# Mutating a minibinder against VP0448

A phenylalanine sits in a loop of the bacterial UPF0102 protein VP0448, offering an aromatic ring among largely polar neighbours. It marks one side of our target site, which also takes in nearby strands and helices. The binder is a 65-residue miniprotein.

Target sequence: MGLFSKRQIGNQYETLAKQYLQRQGLRFLDQNYLTKFGEIDLIFQQDETIVFVEVKYRKNDHFGSAAEMVTNAKMRKLIKTAQVWLSQQRTMNTIDYRFDVIAIHDSGRDINWIQNAISEG

Starting binder: MIILTVPPELRMNVALAASELFHRLGRPFSGQVDEDGKLYLNGVEDYKLKEDLDRIIAKLKEEEQ

In silico complex, binder last:
Amino acid sequence: MGLFSKRQIGNQYETLAKQYLQRQGLRFLDQNYLTKFGEIDLIFQQDETIVFVEVKYRKNDHFGSAAEMVTNAKMRKLIKTAQVWLSQQRTMNTIDYRFDVIAIHDSGRDINWIQNAISEG
Amino acid sequence: MIILTVPPELRMNVALAASELFHRLGRPFSGQVDEDGKLYLNGVEDYKLKEDLDRIIAKLKEEEQ
């Protein structure tokens, strides 16, 4: 038995989510995009739309504890971080974008894709 | 198709909890939120699943308070 660091465990599940979305036909752009506001786990493109992805690992034994909820503060940080990424794309055109969530259960054997799960409203 | 109307602040967490429920039931899951904020979940709507989802929504509303 070995102890996995938080980085090693996160990388494992982010890799599964990345491979899943690539199999769905999305084009990978970046991962672990970090700013002073926060971090975005994965960034993809589907057609003309940029897809910012949050990866969530769910343990089997309990439902939605407060420790595993995504807070409004976390959602605002994700949005600010995405806006920084968008501002760095050198285009005069409006960029279409959305936020998706990949929920991973059962050590990666069950991967659920929730599209447009975070809204600015 | 299952359609849920959920307050904006709860939509992601409801979808995550529904993902957990579908996993425990052994059902395939997909979900999306439309422009009007309705959460669409894959599957055949039945009264037991709808009751479980309504219970999840009620619980999450209480935890927000």
């Amino acid at each position: 038995m070995g102890l996995f660091s938080k980085r090693q465990i996160g990388n494992q599940y982010e890799t599964l989510a990345k491979q899943y979305l690539q199999r769905q036909g999305l084009r990978f752009l970046d991962q672990n995009y970090l700013t002073k506001f926060g971090e975005i786990d994965l960034i993809f493109q589907q057609d003309e739309t940029i897809v910012f992805v949050e990866v969530k690992y769910r343990k089997n034994d309990h439902f939605g504890s407060a420790a595993e909820m995504v807070t409004n503060a976390k959602m605002r940080k994700l949005i600010k971080t995405a806006q920084v990424w968008l501002s760095q794309q050198r285009t005069m055109n409006t960029i279409d974008y959305r936020f998706d969530v990949i929920a991973i259960h059962d050590s990666g054997r069950d991967i659920n894709w929730i599209q447009n799960a975070i809204s600015e409203g | 198709m299952i359609i849920l109307t959920v307050p904006p602040e709860l939509r992601m967490n409801v979808a995550l909890a529904a993902s957990e429920l579908f996993h425990r039931l052994g059902r395939p899951f997909s979900g999306q939120v439309d422009e009007d904020g309705k959460l669409y979940l894959n599957g055949v709507e039945d009264y037991k699943l709808k009751e479980d989802l309504d219970r999840i929504i009620a619980k999450l509303k209480e935890e927000e308070q």

Every structure and binding effect here is computed, so treat each as a plausible guess and not a measurement.

That phenylalanine, target Phe63, meets Ile56 on the binder's second helix. The binder's first helix supplies much of the interface, from Met12 to Arg24, while its second strand pairs with the target's backbone at Trp113 and Gln115. Each mutant is made from, and compared with, the best design so far, which we call the template.

## R24L

The R24L mutant is predicted to bind about as tightly as the template. Binder Arg24 hydrogen-bonds to the backbone of target Asn60. Leucine instead rests against target Asp61 and Phe63, and binder Leu21 also reaches Phe63. The new packing may offset the lost bond, and the template stays.

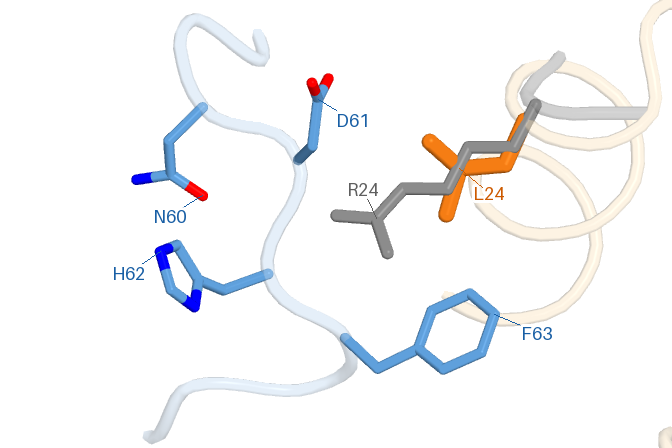
R24L near target Asn60, Asp61 and Phe63, with the old side chain gray, the new one orange and target residues blue. Each close-up shows one of several predicted models, with close polar atoms joined by dashes; the text counts only contacts that most of the models share.

## E20L

E20L is expected to leave the binder about equally potent. Glu20, on the first helix, only grazes target Arg58, Asn60, Phe63 and His105. Leucine settles against target Asp61, Phe63 and His105, but binder Gly31 loses its backbone bond to target Trp113. These changes may cancel, and the mutation is not kept.

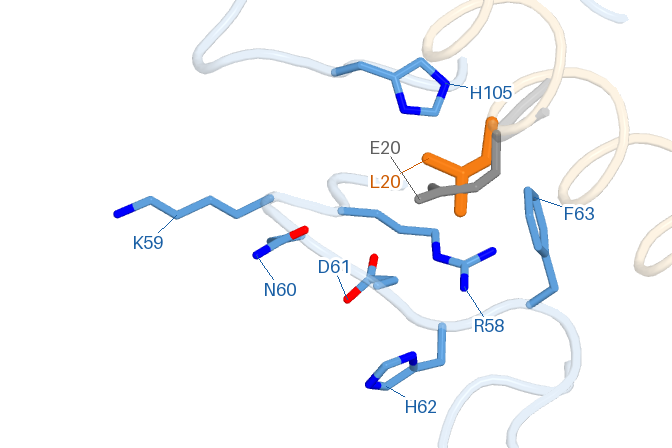
E20L beside target Arg58, Asp61, Phe63 and His105.

## H23L and G31S

H23L with G31S probably gives a far worse binder, by the prediction. In the template, binder His23 hydrogen-bonds to target Asn60 and Asp110, and binder Gly31 pairs with the target's strand. Leucine cannot make histidine's side-chain bonds, and serine might crowd the pairing. The mutant cannot be placed reliably, so neither explanation is established.

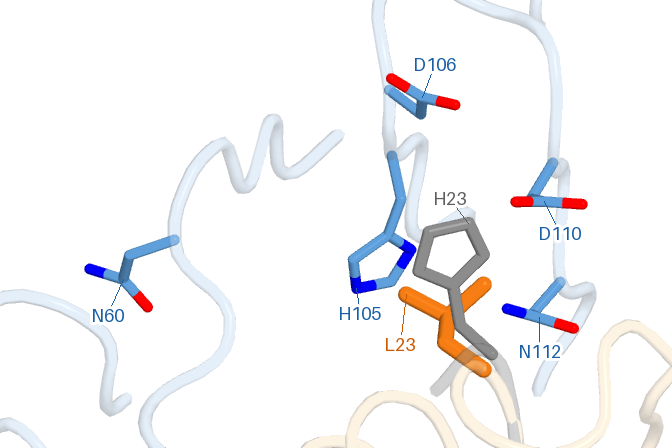
H23L among target Asn60, His105, Asp106 and Asp110.

## E63R

Against the target, E63R makes for essentially unchanged predicted binding. Glu63, on the second helix, brushes target Gly64 and Met69, while arginine lies against Met69. Tolerance of a charge reversal suggests a peripheral position. The template keeps glutamate.

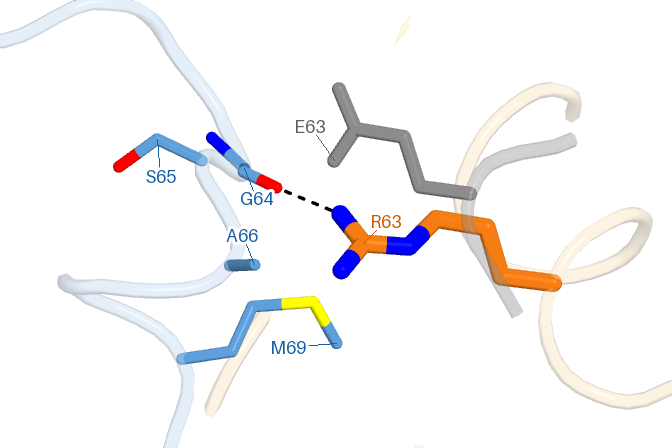
E63R near target Gly64, Ala66 and Met69.

## V33L

The V33L mutant is modelled as a worse binder than the template. Val33, on the second strand, bonds through its backbone to target Gln115 and Asn116 and leans on Asn116. Leucine yields no dependable bound structure. Losing valine's strand-favoring branched shape could matter, though no contacts are available to confirm it.

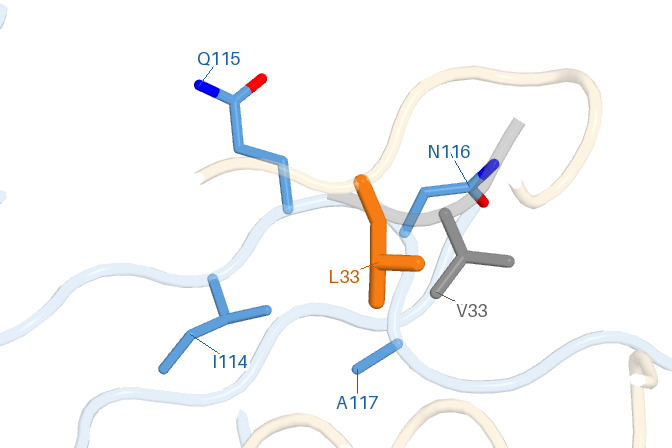
V33L alongside target Ile114, Gln115, Asn116 and Ala117.

## H23V

The H23V mutant is predicted to associate less readily than the template. Besides its hydrogen bonds, binder His23 fits against target His105, Asp106 and Asp110. The mutant's placement is uncertain, but a short, nonpolar valine seems poorly suited to this polar patch. Here the cost of replacing histidine appears without a second mutation.

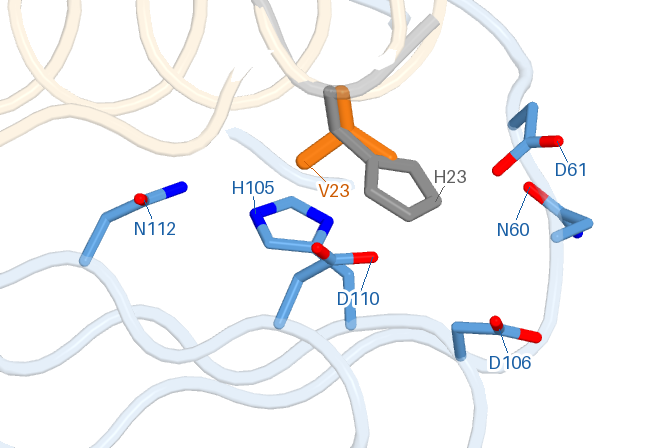
H23V near target Asn60, His105, Asp106 and Asp110.

## H23E and R24E

The mutant carrying H23E and R24E is computed to bind far less tightly. It replaces both binder side chains that hydrogen-bond to target Asn60, and no trustworthy complex emerges. Putting two carboxylates near target Asp61, Asp106 and Asp110 plausibly causes repulsion, although their separate effects are unknown.

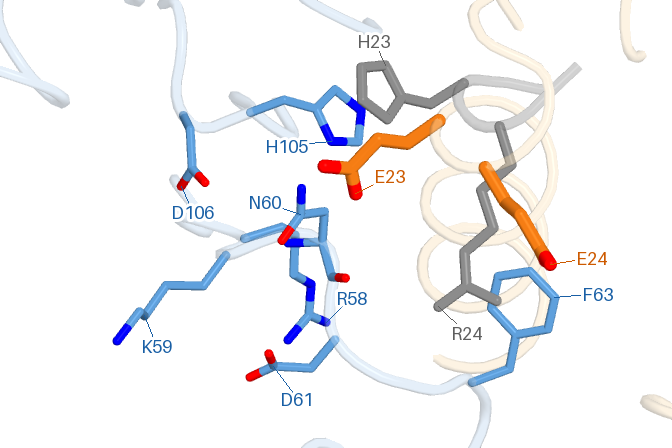
H23E and R24E with target Asn60, Asp61, His105 and Asp106.

## A15W and S19T

Together, A15W and S19T are expected to render the binder far less potent. On the first helix, Ala15 sits against target Ile114, and Ser19 hydrogen-bonds to target His105 and Asn112. Larger side chains may hold the helix away from these strands, but the mutant's geometry is too uncertain to show this.

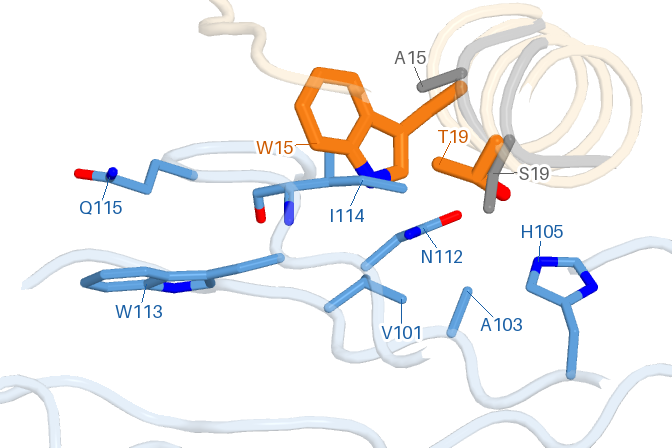
A15W and S19T laid onto the earlier design's pose, near target His105, Asn112 and Ile114.

## L16E

L16E is probably a far worse binder, going by the model. Binder Leu16 lies against target Lys56 and Arg58, so an acid might look attractive, yet glutamate gives no reliable placement. Lysine and arginine have long hydrocarbon stems, and the likely lesson is that this spot needs nonpolar packing against them.

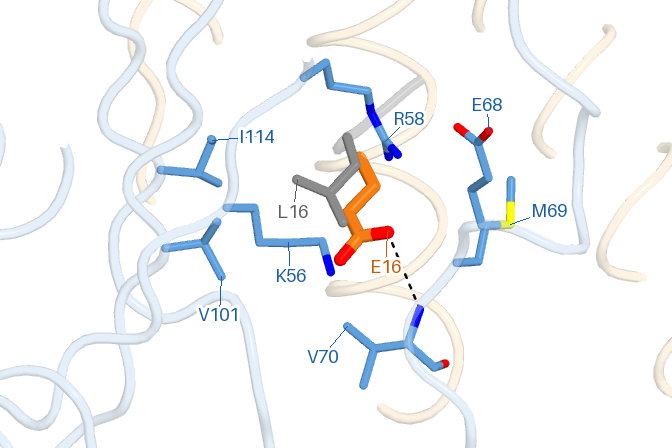
L16E among target Lys56, Arg58, Glu68 and Val70.

## S19T

S19T alone makes for a worse binder in the prediction. Threonine retains the hydroxyl that binder Ser19 offers to target His105 and Asn112, but adds a methyl group. With no convincing bound structure, we can only infer that the methyl crowds the site or misdirects the hydroxyl.

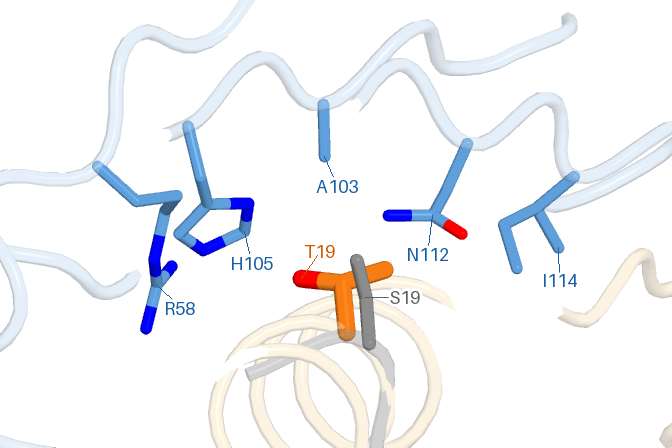
S19T facing target Ala103, His105 and Asn112.

## S30F and K59Y

The S30F and K59Y mutant is modelled as about as good a binder as the template. At binder loop position 30, a faint touch on target Trp113 becomes packing against Gln115. At position 59, on the second helix, a glancing contact shifts from target Phe63 to Gly64. Neither ring is carried forward.

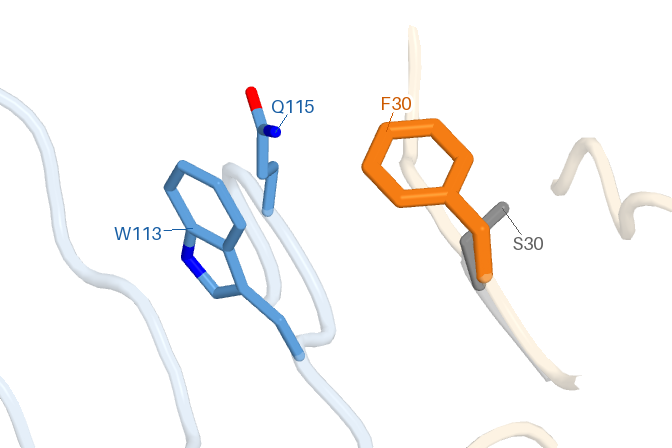
S30F beside target Trp113 and Gln115.

## E64D

The E64D mutant is expected to associate about as readily as the template. Binder Glu64 scarcely meets target Asn72, whereas aspartate hydrogen-bonds to it. A bond so near the binder's end may gain little over contact with water. The starting design remains the template.

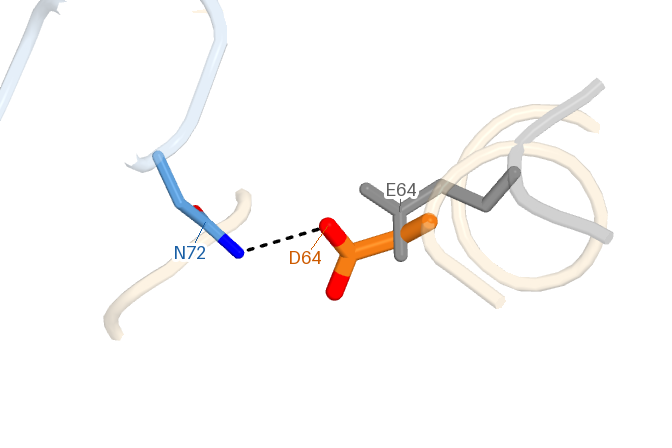
E64D next to target Asn72.

## E20D

The E20D mutant is predicted to bind more tightly and becomes the template. Where binder Glu20 only skims the surface, aspartate forms a salt bridge with target Arg58 and rests on His105. The charge is the same, so the shorter side chain presumably positions it better. Leucine, which brings no gain here, cannot form that bridge.

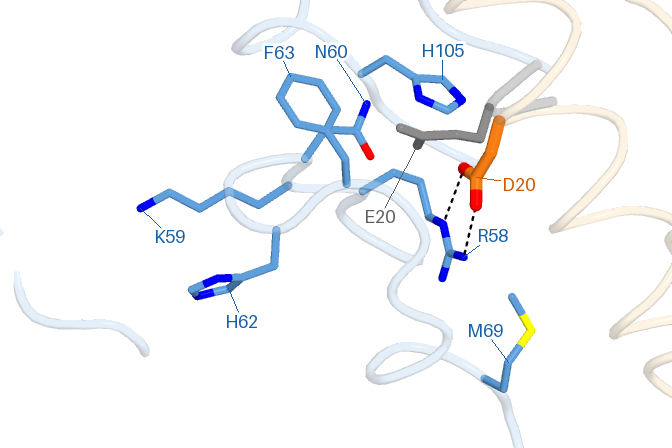
E20D with target Arg58, Asn60, Phe63 and His105.

## N13D

N13D is expected to make the binder less potent and is dropped. Asn13, on the first helix, contacts target Met69 and Val70 and hydrogen-bonds to the Val70 backbone. Aspartate keeps a backbone bond and the Met69 contact but loses the Val70 packing. Binder Met12 also trades target Met75 for Lys56, and binder Ile56 gains target Phe63. A charge may be costly beside this nonpolar patch.

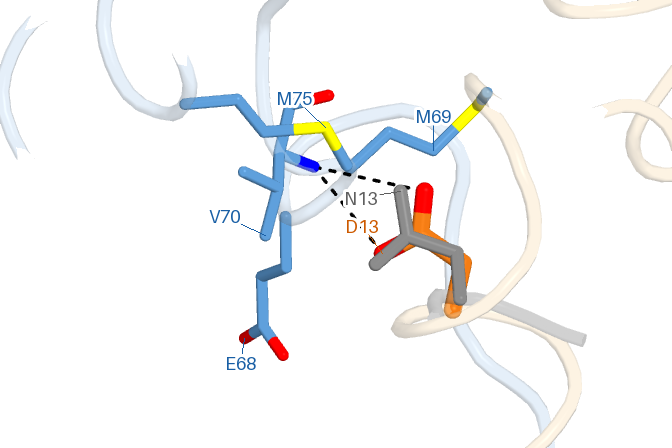
N13D near target Glu68, Met69, Val70 and Met75.

## R11N and D34T

R11N with D34T is probably a worse binder, according to the model. Position 11, on the first helix, only brushes target Ala117 and Ser119 with either side chain. Position 34, on the second strand, loses a faint contact with target Asn116, while binder His23 gains a bond to target Asn60. These contacts do not explain the decline, and the template stays.

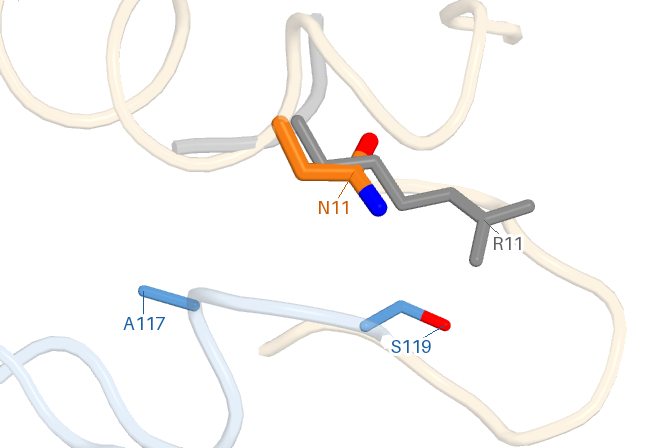
R11N beside target Ala117 and Ser119.

## R11W and V33F

R11W and V33F together make for a far better predicted binder, and both enter the template. Binder Trp11 spreads across target Ala117, Ile118 and Ser119, a loop that arginine hardly engages. Binder Phe33 preserves valine's backbone bonds and Asn116 contact while adding target Ile114 and Ala117. Binder Met12 loses target Met75.

The rings plausibly help by burying more surface, but neither is tested alone. Given the V33L result, extra bulk at position 33 is not a sufficient explanation.

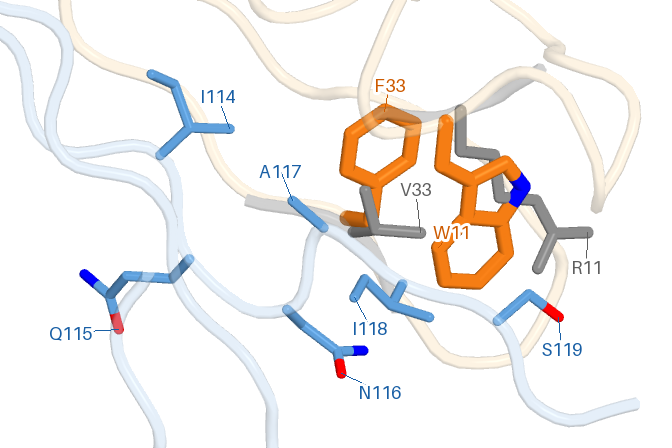
R11W and V33F along the target stretch from Ile114 to Ser119.

## E9H and L16W

The E9H and L16W mutant is modelled as a worse binder than the template and is set aside. Position 9, on the first helix, remains marginal to target Asn72 and Met75. Binder Trp16 keeps target Lys56 and adds Tyr57, Ala103 and His105, but gives up Arg58. The large ring may fit less comfortably than leucine, although E9H could share the blame.

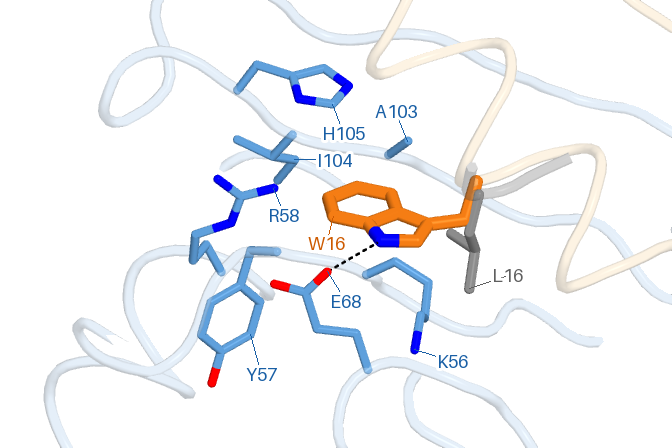
L16W among target Lys56, Tyr57, Arg58, Ala103 and His105.

## E35D

The E35D mutant is predicted to associate more readily and becomes the template. Glu35, in a binder loop, has no lasting contact with the target, while aspartate hydrogen-bonds to target Asn116. The shorter, less flexible side chain may hold its carboxylate where that bond can form.

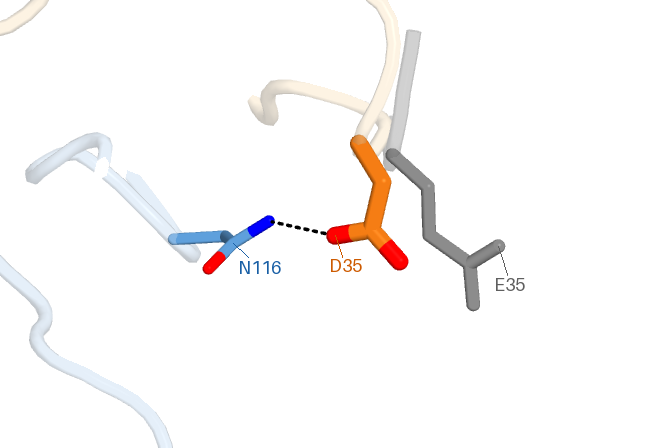
E35D next to target Asn116.

## R11W, E20D, V33F and E35D together

The best design carries these four mutations. It is predicted to bind far better than the starting binder, and its interface is modelled with confidence.

Final binder: MIILTVPPELWMNVALAASDLFHRLGRPFSGQFDDDGKLYLNGVEDYKLKEDLDRIIAKLKEEEQ

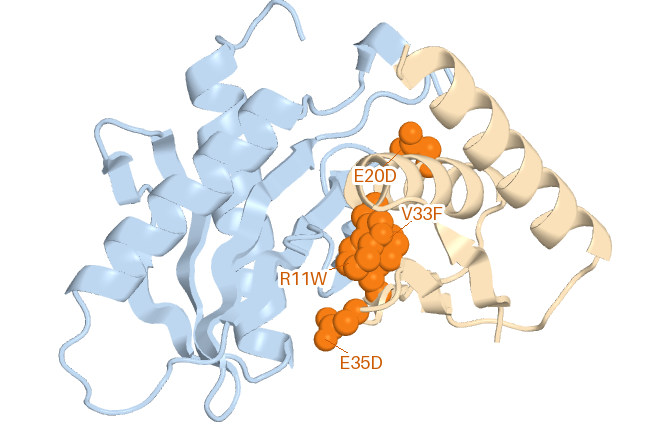
The whole final complex, with the target pale blue, the binder pale orange and the side chains changed by R11W, E20D, V33F and E35D as orange spheres.

## What this target wants

The predictions favor a helix laid across the site, with a strand beside it bonding to the backbone of target Gln115. On the helix, binder Met12 supplies nonpolar packing against target Val70, Val101 and Ile118. A neutral Asn13 bonds to target Val70, and a medium-sized, nonpolar Leu16 meets target Lys56 and Arg58.

The polar positions appear to need precise shapes: a small Ser19 for target His105 and Asn112, His23 for target Asp110, and short acids at binder positions 20 and 35 for target Arg58 and Asn116. The largest predicted gain comes from the binder's aromatic pair, Trp11 and Phe33, covering the target from Ile114 to Ser119.

The predictions disfavor acids at binder positions 13 and 16, threonine at 19, valine at 23 and leucine at 33. Double mutants also argue for caution with other replacements of His23 and with tryptophan at 15 or 16. The mutations tried near the end of the second helix leave predicted binding about the same, even when they add a contact.